# Fitting a minibinder to an Arthrobacter lactonase

The target is a 6-phosphogluconolactonase of the cycloisomerase 2 family from Arthrobacter, or possibly one domain of it. Its binding site consists mostly of loops and strands, with several arginines set among aromatic side chains.

Target sequence: MTIPLYLGSYTEDGSGRGPGVQRVTVDPVEGELTVLATSDGVRNPSFLLRGPGGRLFAVEELDAGQVVELDPETLAVRARVSSGGSSPCHLGLAGGLLLVANYGSGTVSGLSLDEPWGAEPLWTVGQEGAGPVAGRQEGPHAHSTIALGDDRFLVADLGRDRVDEYLLGEGGPELVGGLGLPPGTGPRHLLLDRPAADGAVVLRVVGELDAALHRAVRAADGSWDLAGPPVALAPGHEHAYPSEITGHPGSGERALVVGVRGSDTLAVVARGGLGEGEGEERLLRTLPCGGAWPRHLAWARDDDGAPHLCVAAERGHRLSVFVPGPDGDLTPVGGVGTFSPTYVLPVG

The starting minibinder, 86 residues long: GHFPGVRFEFSEDLDKDKEILEAMLSTAKALAKLNKEVFGGGDKVIAKILQDLMLLLLQALDQVDDAEDAAERAGIRKRRRKRRII

Computed backbone of the complex, before any changes:
Amino acid sequence: MTIPLYLGSYTEDGSGRGPGVQRVTVDPVEGELTVLATSDGVRNPSFLLRGPGGRLFAVEELDAGQVVELDPETLAVRARVSSGGSSPCHLGLAGGLLLVANYGSGTVSGLSLDEPWGAEPLWTVGQEGAGPVAGRQEGPHAHSTIALGDDRFLVADLGRDRVDEYLLGEGGPELVGGLGLPPGTGPRHLLLDRPAADGAVVLRVVGELDAALHRAVRAADGSWDLAGPPVALAPGHEHAYPSEITGHPGSGERALVVGVRGSDTLAVVARGGLGEGEGEERLLRTLPCGGAWPRHLAWARDDDGAPHLCVAAERGHRLSVFVPGPDGDLTPVGGVGTFSPTYVLPVG
Amino acid sequence: GHFPGVRFEFSEDLDKDKEILEAMLSTAKALAKLNKEVFGGGDKVIAKILQDLMLLLLQALDQVDDAEDAAERAGIRKRRRKRRII
Repeated sequence: MTIPLYLGSYTEDGSGRGPGVQRVTVDPVEGELTVLATSDGVRNPSFLLRGPGGRLFAVEELDAGQVVELDPETLAVRARVSSGGSSPCHLGLAGGLLLVANYGSGTVSGLSLDEPWGAEPLWTVGQEGAGPVAGRQEGPHAHSTIALGDDRFLVADLGRDRVDEYLLGEGGPELVGGLGLPPGTGPRHLLLDRPAADGAVVLRVVGELDAALHRAVRAADGSWDLAGPPVALAPGHEHAYPSEITGHPGSGERALVVGVRGSDTLAVVARGGLGEGEGEERLLRTLPCGGAWPRHLAWARDDDGAPHLCVAAERGHRLSVFVPGPDGDLTPVGGVGTFSPTYVLPVG
Repeated sequence: GHFPGVRFEFSEDLDKDKEILEAMLSTAKALAKLNKEVFGGGDKVIAKILQDLMLLLLQALDQVDDAEDAAERAGIRKRRRKRRII
């Protein structure tokens, strides 16, 4: 039983000791990792993205940030473009563009995918501001993007406690609104639900700095409001930094899973409803993630099509693997050693 | 094949502990390279042992970094560049 993956990592002399990007197969029960390809000269590829046509992209998380396109089989570098900022940490797709969130500079850049890449992004945008957490929020920190329909995208800004909404037009992006979060939230990654029957959009926001999951609603008029209290993701832990969020397929998507660095746990959350009298969003349980510093997690299918949750434990130098049960259950099935893993991307 | 939860005990000389761990890691990497040149890509058992050793040494290096951060916060060591959380 094997699981085909791409793995990102922090490389040497920076944040880690990893090899760059690898294409692998994993047998978590036997503890066997087979390397099929390794990139050359790709530094700190902490985030990967599969784009249109099966194209493969990675950030280079550097002071002078870069984005690379890699051959999906060999991982040879096909192109490299400035990210338009520092410490790029996230790639997204919106409006036919590749979006790059630059954590260090607090900016988002748009790159064209329709023509050969130029040396620079088409545009770079950012907002001024700060938050109350010393050492973390002295300025803006764009952390993730997510598409909202065909002509909009959201940006989580860890440094400003906001999720900004941009409208894409021919003149570039225009800030048109967004969600304010409680001071000290430190928004990181985002999850969108399907629109409600009345057209409302539900957004979940991972708070890296308050260790909580926030839920918000965008009304049809474009206004944003928080929906209910946040859910604590690591009760009993003072230094917990949630990272990535995904749905749980074994629960019919009624449960969510969040990786939590520091506590080194997976938090399983019951997805609440929006209507009066519907179920409350709440923490069902936490469990060990199987390593240290779960930076990323993703579902990948094995060669029989069975879903496996793969957890990149960056500081534990391990990929831990779980199978889903009913009611949000996760059962560990093993894992493999891998150097400084930051990202898991299914090949299929 | 992994060592989750392993905690290392370091000496009072963290600089020397780190130097020794880096030397051990360099040696393990050299052995892994030599193994790949034998038997058309290396013996699988030897490769597994060396991979596990390198992973353990990296885990120890991460923990010595944590110990250095703690000593800096307590005022025992000079301020050093810290690992960021992103």

The binder meets this site with an N-terminal loop, two helices and a C-terminal tail. All structures and binding outcomes here are computed rather than measured. Each mutant is made from the best binder so far, the incumbent, and compared with it.

## The tail and the middle of helix 2

The first mutant pairs I85S with I86M. The binder's Ile85 rests against the target's Arg136, Tyr241 and Trp293, while Ile86 lies against the target's Cys89 and Tyr103. Both also make backbone hydrogen bonds to target arginines. In silico, affinity declines, and the starting design stays. The new residues cannot be placed reliably, so lost hydrophobic anchoring is only a guess, and neither mutation can be blamed alone.

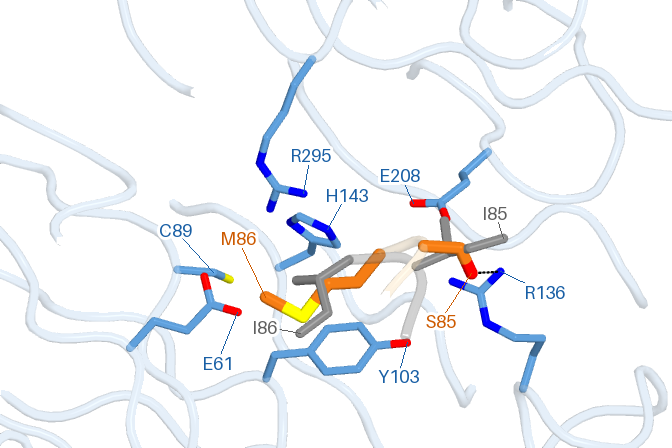
I85S and I86M, with old side chains in gray, new ones in orange and target residues, including Cys89, Tyr103 and Arg136, in blue. These views use one predicted model apiece and draw its polar contacts as dashes; a bond that most other predictions lack is treated as absent in the text.

L58F changes a helix 2 leucine that touches the target's Arg17, His317 and Phe339. In simulations of the complex, this mutant binds about as favorably as the incumbent and is not kept. The ring meets the same partners, and the binder's Gln59 gains a hydrogen bond to the backbone of target Gly316. Extra bulk apparently buys nothing.

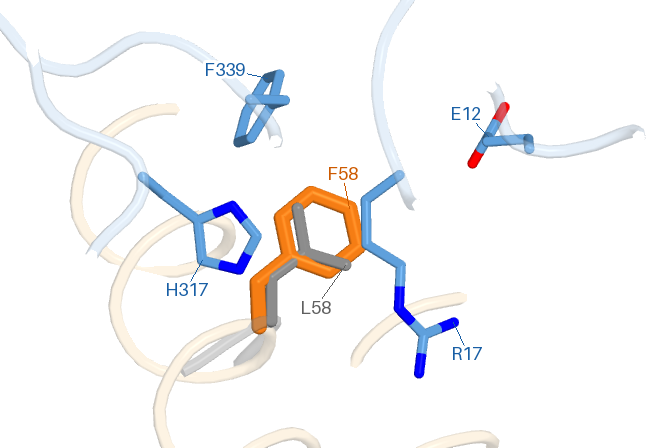
L58F beside target Arg17, His317 and Phe339.

I85D puts an acid in place of the isoleucine lying against target Arg136, Tyr241 and Trp293. The model reports impaired binding, so isoleucine stays. No dependable geometry emerges for the aspartate. Despite the nearby arginine, a short, charged side chain probably suits these aromatic neighbors poorly.

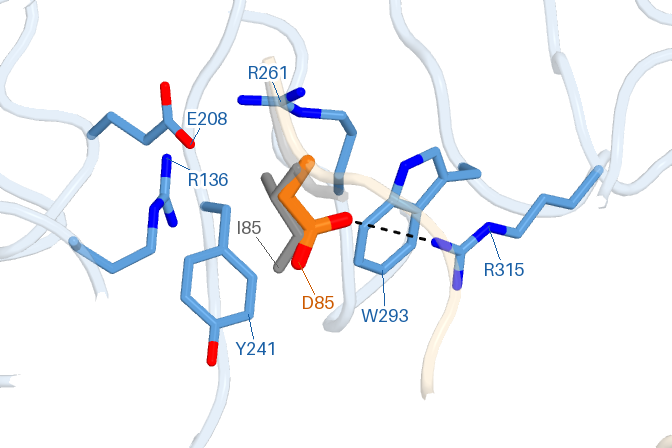
I85D with target Arg136, Tyr241 and Trp293.

L58A trims the leucine touching target Arg17, His317 and Phe339 to a methyl group. Predicted binding goes up sharply, and this mutant becomes the incumbent. Alanine gives up Arg17 but keeps the other two partners. Elsewhere, binder Pro4 meets target Arg318, binder Arg73 hydrogen-bonds to target His239, and binder Gln59 bonds to the backbone of target Gly316. That last bond also appeared with L58F, so it is unlikely to explain the gain alone. The smaller side chain may let the whole binder settle into a better fit.

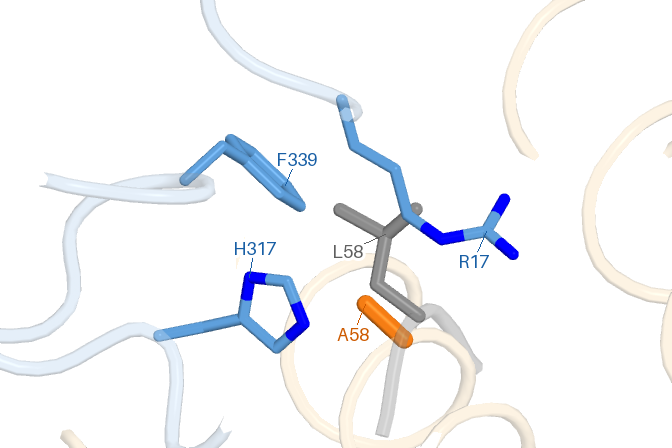
L58A with target Arg17, His317 and Phe339.

Q51N shortens a helix 2 glutamine that only grazes target Phe339. With this mutation, the binder is predicted to bind much as before, and the incumbent stands. Asparagine grazes the same ring, suggesting that this position contributes little.

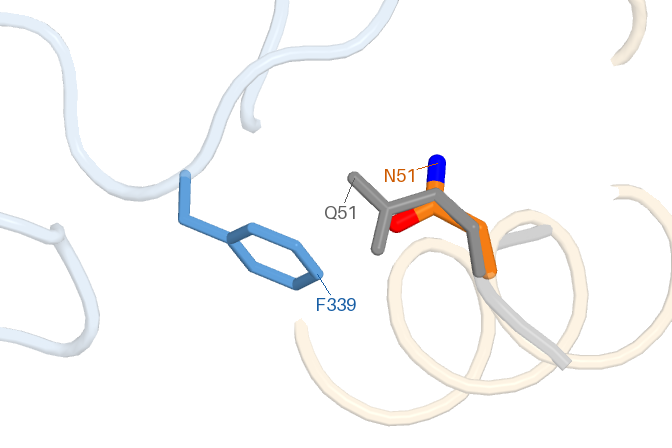
Q51N near target Phe339.

## The N-terminal loop and the helical face

H2D and L25Y come together. The binder's His2 hydrogen-bonds to target Arg318 and touches target Gly337, while Leu25, on binder helix 1, leans on target Arg17. Computed affinity improves over the incumbent, and both mutations are carried forward.

The new Asp2 forms a salt bridge with target Arg318, hydrogen-bonds to the backbone of target Gly335 and touches target Val336. The new Tyr25 reaches both Arg17 and Phe339 on the target. Binder Gly1 also gains a backbone hydrogen bond with target Gly337, and binder Arg84 engages target Glu61 and Arg315. Charge pairing and a broader aromatic surface are both plausible contributors, but their effects cannot be separated.

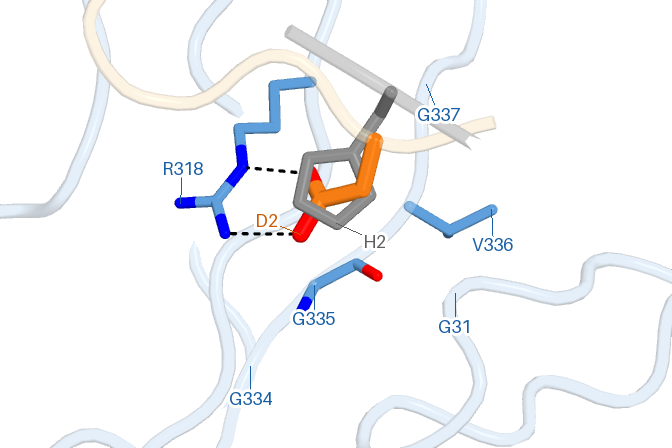
H2D with target Arg318, Gly335, Val336 and Gly337.

L61E introduces an acid where a helix 2 leucine rests on target Arg17. In simulations, the mutant binds far less favorably than the incumbent and is dropped. The glutamate does form a salt bridge with Arg17 and a hydrogen bond to target His317, but the binder shifts. Its Tyr25 and Ala28 pick up contacts, while its Gly1 and Asp2 lose their bonds to the target. An attractive local charge pair seems to come at the expense of the overall fit.

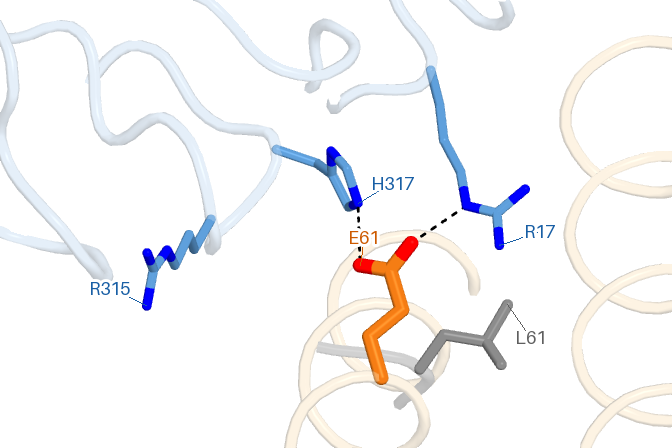
L61E among target Arg17, Arg315 and His317.

Q51N returns on the current incumbent, where the glutamine still just brushes target Phe339. The model shows essentially unaltered binding, and glutamine stays. Asparagine makes the same marginal contact, which probably explains the indifference.

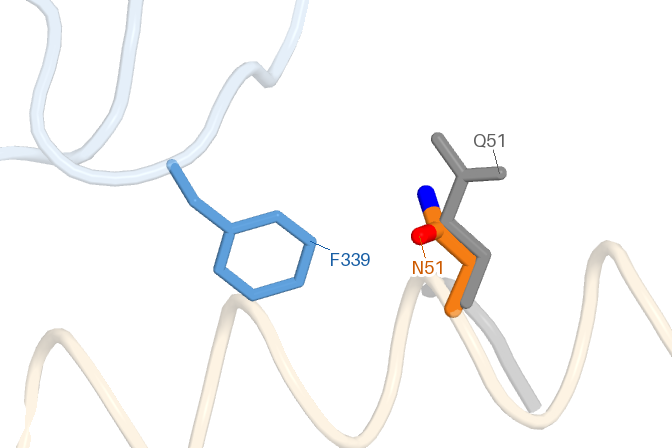
Q51N and target Phe339.

## Around the target's Arg17, Arg315 and His317

The next mutant combines E22G and R83H. Glu22, on binder helix 1, forms a salt bridge with target Arg17, while Arg83, in the binder's tail, lies against target Arg315 despite their like charges. Predicted binding goes down, and neither mutation is kept.

Neither new residue holds a stable target contact. The binder's Asp62 and Asp66 gain salt bridges to target Arg17 and Arg315, respectively, but its Arg84 loses its bonds to target Glu61 and Arg315. The lost contacts, and perhaps glycine's tendency to loosen a helix, may outweigh any relief from repulsion.

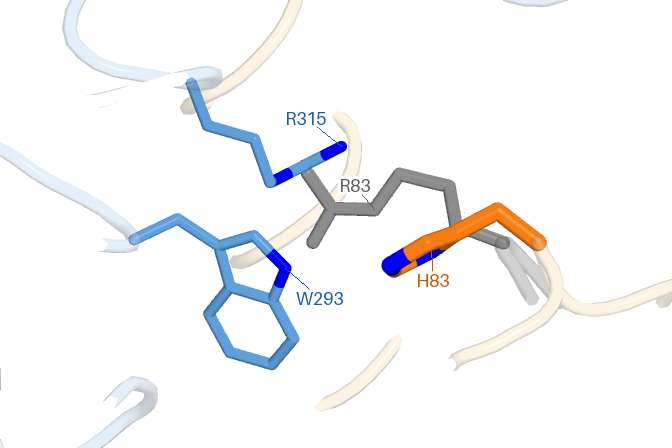
R83H near target Trp293 and Arg315.

Q59I replaces the helix 2 glutamine that hydrogen-bonds to target Gly316 and touches target His317. The binder is now predicted to bind more readily, making this mutant the incumbent. Isoleucine keeps the His317 contact without the hydrogen bond, and binder Asp2 loses its bond to target Gly335. The contacts alone do not explain the gain. Possibly a nonpolar side chain covers the histidine ring at a lower cost in shedding water.

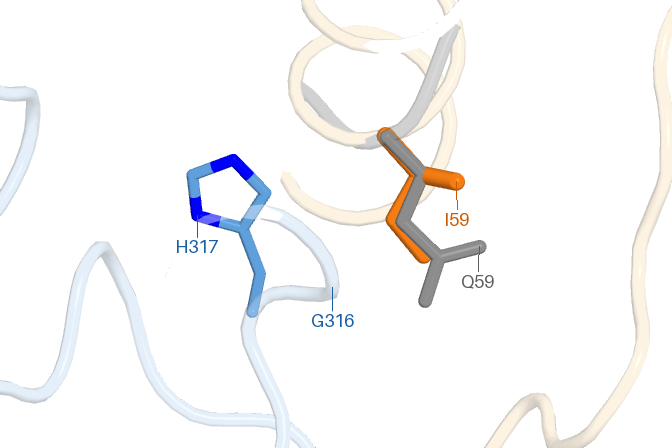
Q59I beside target Gly316 and His317.

P4Q is paired with Y25D. In the incumbent, binder Pro4 rests on target Arg318, while binder Tyr25 lies against target Arg17 and hydrogen-bonds to target Glu12. In silico, affinity declines, and the pair is set aside. The new Gln4 adds a hydrogen bond to Arg318, and the new Asp25 forms a salt bridge with Arg17, but binder Glu22 loses its own bridge to that arginine. The mutant may simply trade one charge pair for another while giving up tyrosine's surface and proline's rigidity.

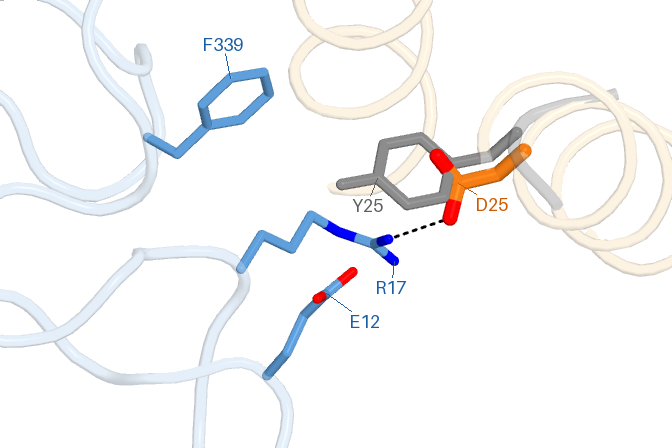
Y25D with target Glu12, Arg17 and Phe339.

D62S changes a helix 2 aspartate that touches target Arg315 and hydrogen-bonds to target His317. The simulated mutant binds about as favorably as the incumbent, which is retained. Serine preserves both contacts and adds a hydrogen bond to the Arg315 backbone, so the negative charge appears dispensable.

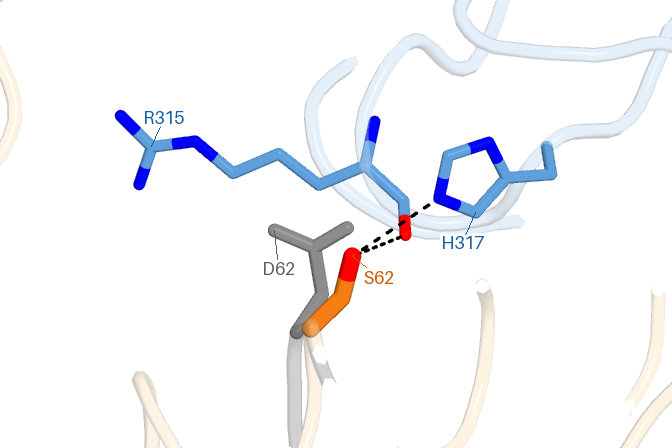
D62S with target Arg315 and His317.

## Along helix 2 and into the tail

Q51N now accompanies M54I, at two binder positions that both rest on target Phe339 in the incumbent. The model returns roughly unchanged binding, and neither mutation is adopted. The isoleucine keeps its contact with the ring, while the asparagine scarcely reaches it. Binder Tyr25 gains packing against target Glu12, and binder Leu55 loses touch with target Thr338. These small changes may offset one another.

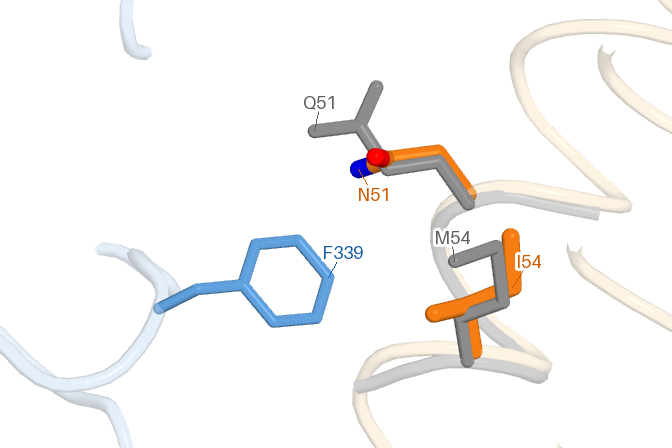
M54I and Q51N beside target Phe339.

I85V removes one carbon from the tail residue that contacts target Arg136, Tyr241 and Trp293. Predicted binding stays about level, so the incumbent remains. Valine loses Tyr241 but keeps the other partners, including the backbone hydrogen bond to Arg136. Taken with the aspartate result, this suggests that hydrophobic character matters more than exact length.

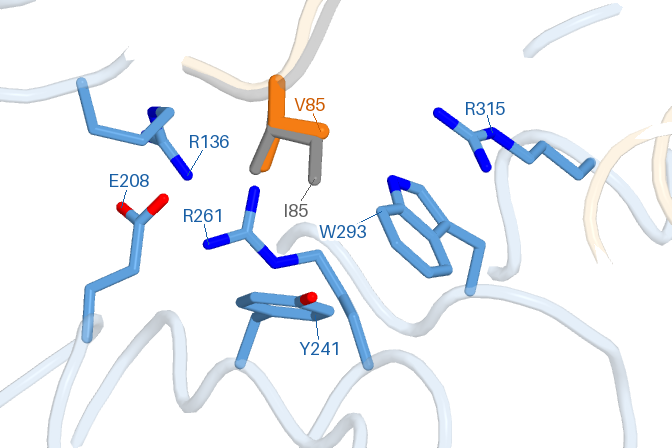
I85V with target Arg136, Tyr241 and Trp293.

A58Q comes with R84M. Binder Ala58 sits against target His317 and Phe339, with a backbone hydrogen bond to the histidine, and binder Arg84 forms a salt bridge with target Glu61. With these mutations, the binder is expected to bind less readily, and both are rejected. The glutamine reaches target Arg17 but loses the backbone bond to His317. The methionine gives up the salt bridge, while its backbone bonds to target Arg315. Renewed crowding at binder position 58, the lost charge pair, or both could be responsible.

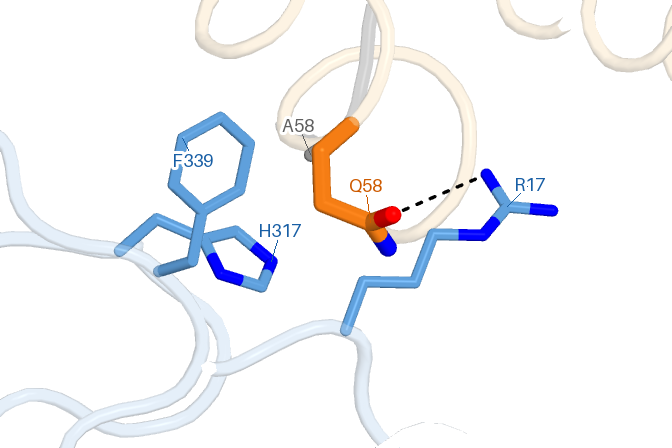
A58Q with target Arg17, His317 and Phe339.

## The whole interface

The best design in the series carries H2D, L25Y, L58A and Q59I. Its predicted binding is far better than the starting design's, and its interface is modelled with confidence.

Its sequence: GDFPGVRFEFSEDLDKDKEILEAMYSTAKALAKLNKEVFGGGDKVIAKILQDLMLLLAIALDQVDDAEDAAERAGIRKRRRKRRII

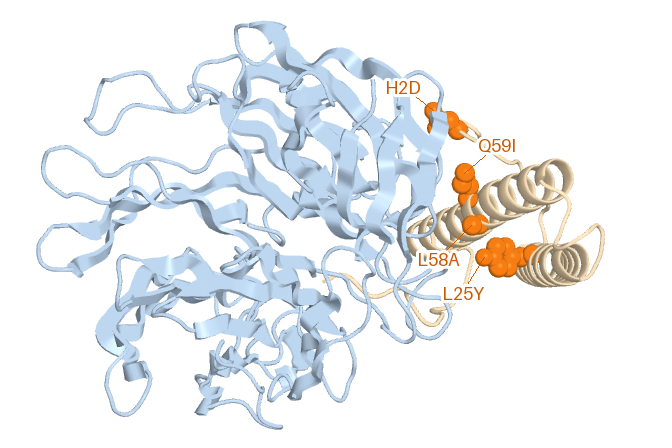
The whole complex, with the target in pale blue, the binder in pale orange and side chains that differ from the start as orange spheres.

On binder helix 2, the predictions favor a small residue at position 58, facing target His317 and Phe339, and a hydrophobic one at 59. Nonpolar residues at binder positions 54 and 55 cover the same phenylalanine. Position 51 tolerates either amide, and 62 accepts aspartate or serine.

Toward the binder's N-terminus, the favored combination is an acid at position 2 for target Arg318 and a tyrosine at 25 for target Arg17, though these were only introduced together. The best design also retains salt bridges from its Glu22, Lys29 and Arg84 to target Arg17, Glu12 and Glu61, respectively. In the tail, the predictions favor keeping branched hydrophobic residues at 85 and 86, with their backbones bonded to target arginines.

The predictions argue against bulk at binder position 58 and against acids at 61 or 85. On this arginine-rich site, they favor a new salt bridge only where the rest of the binder keeps its hold.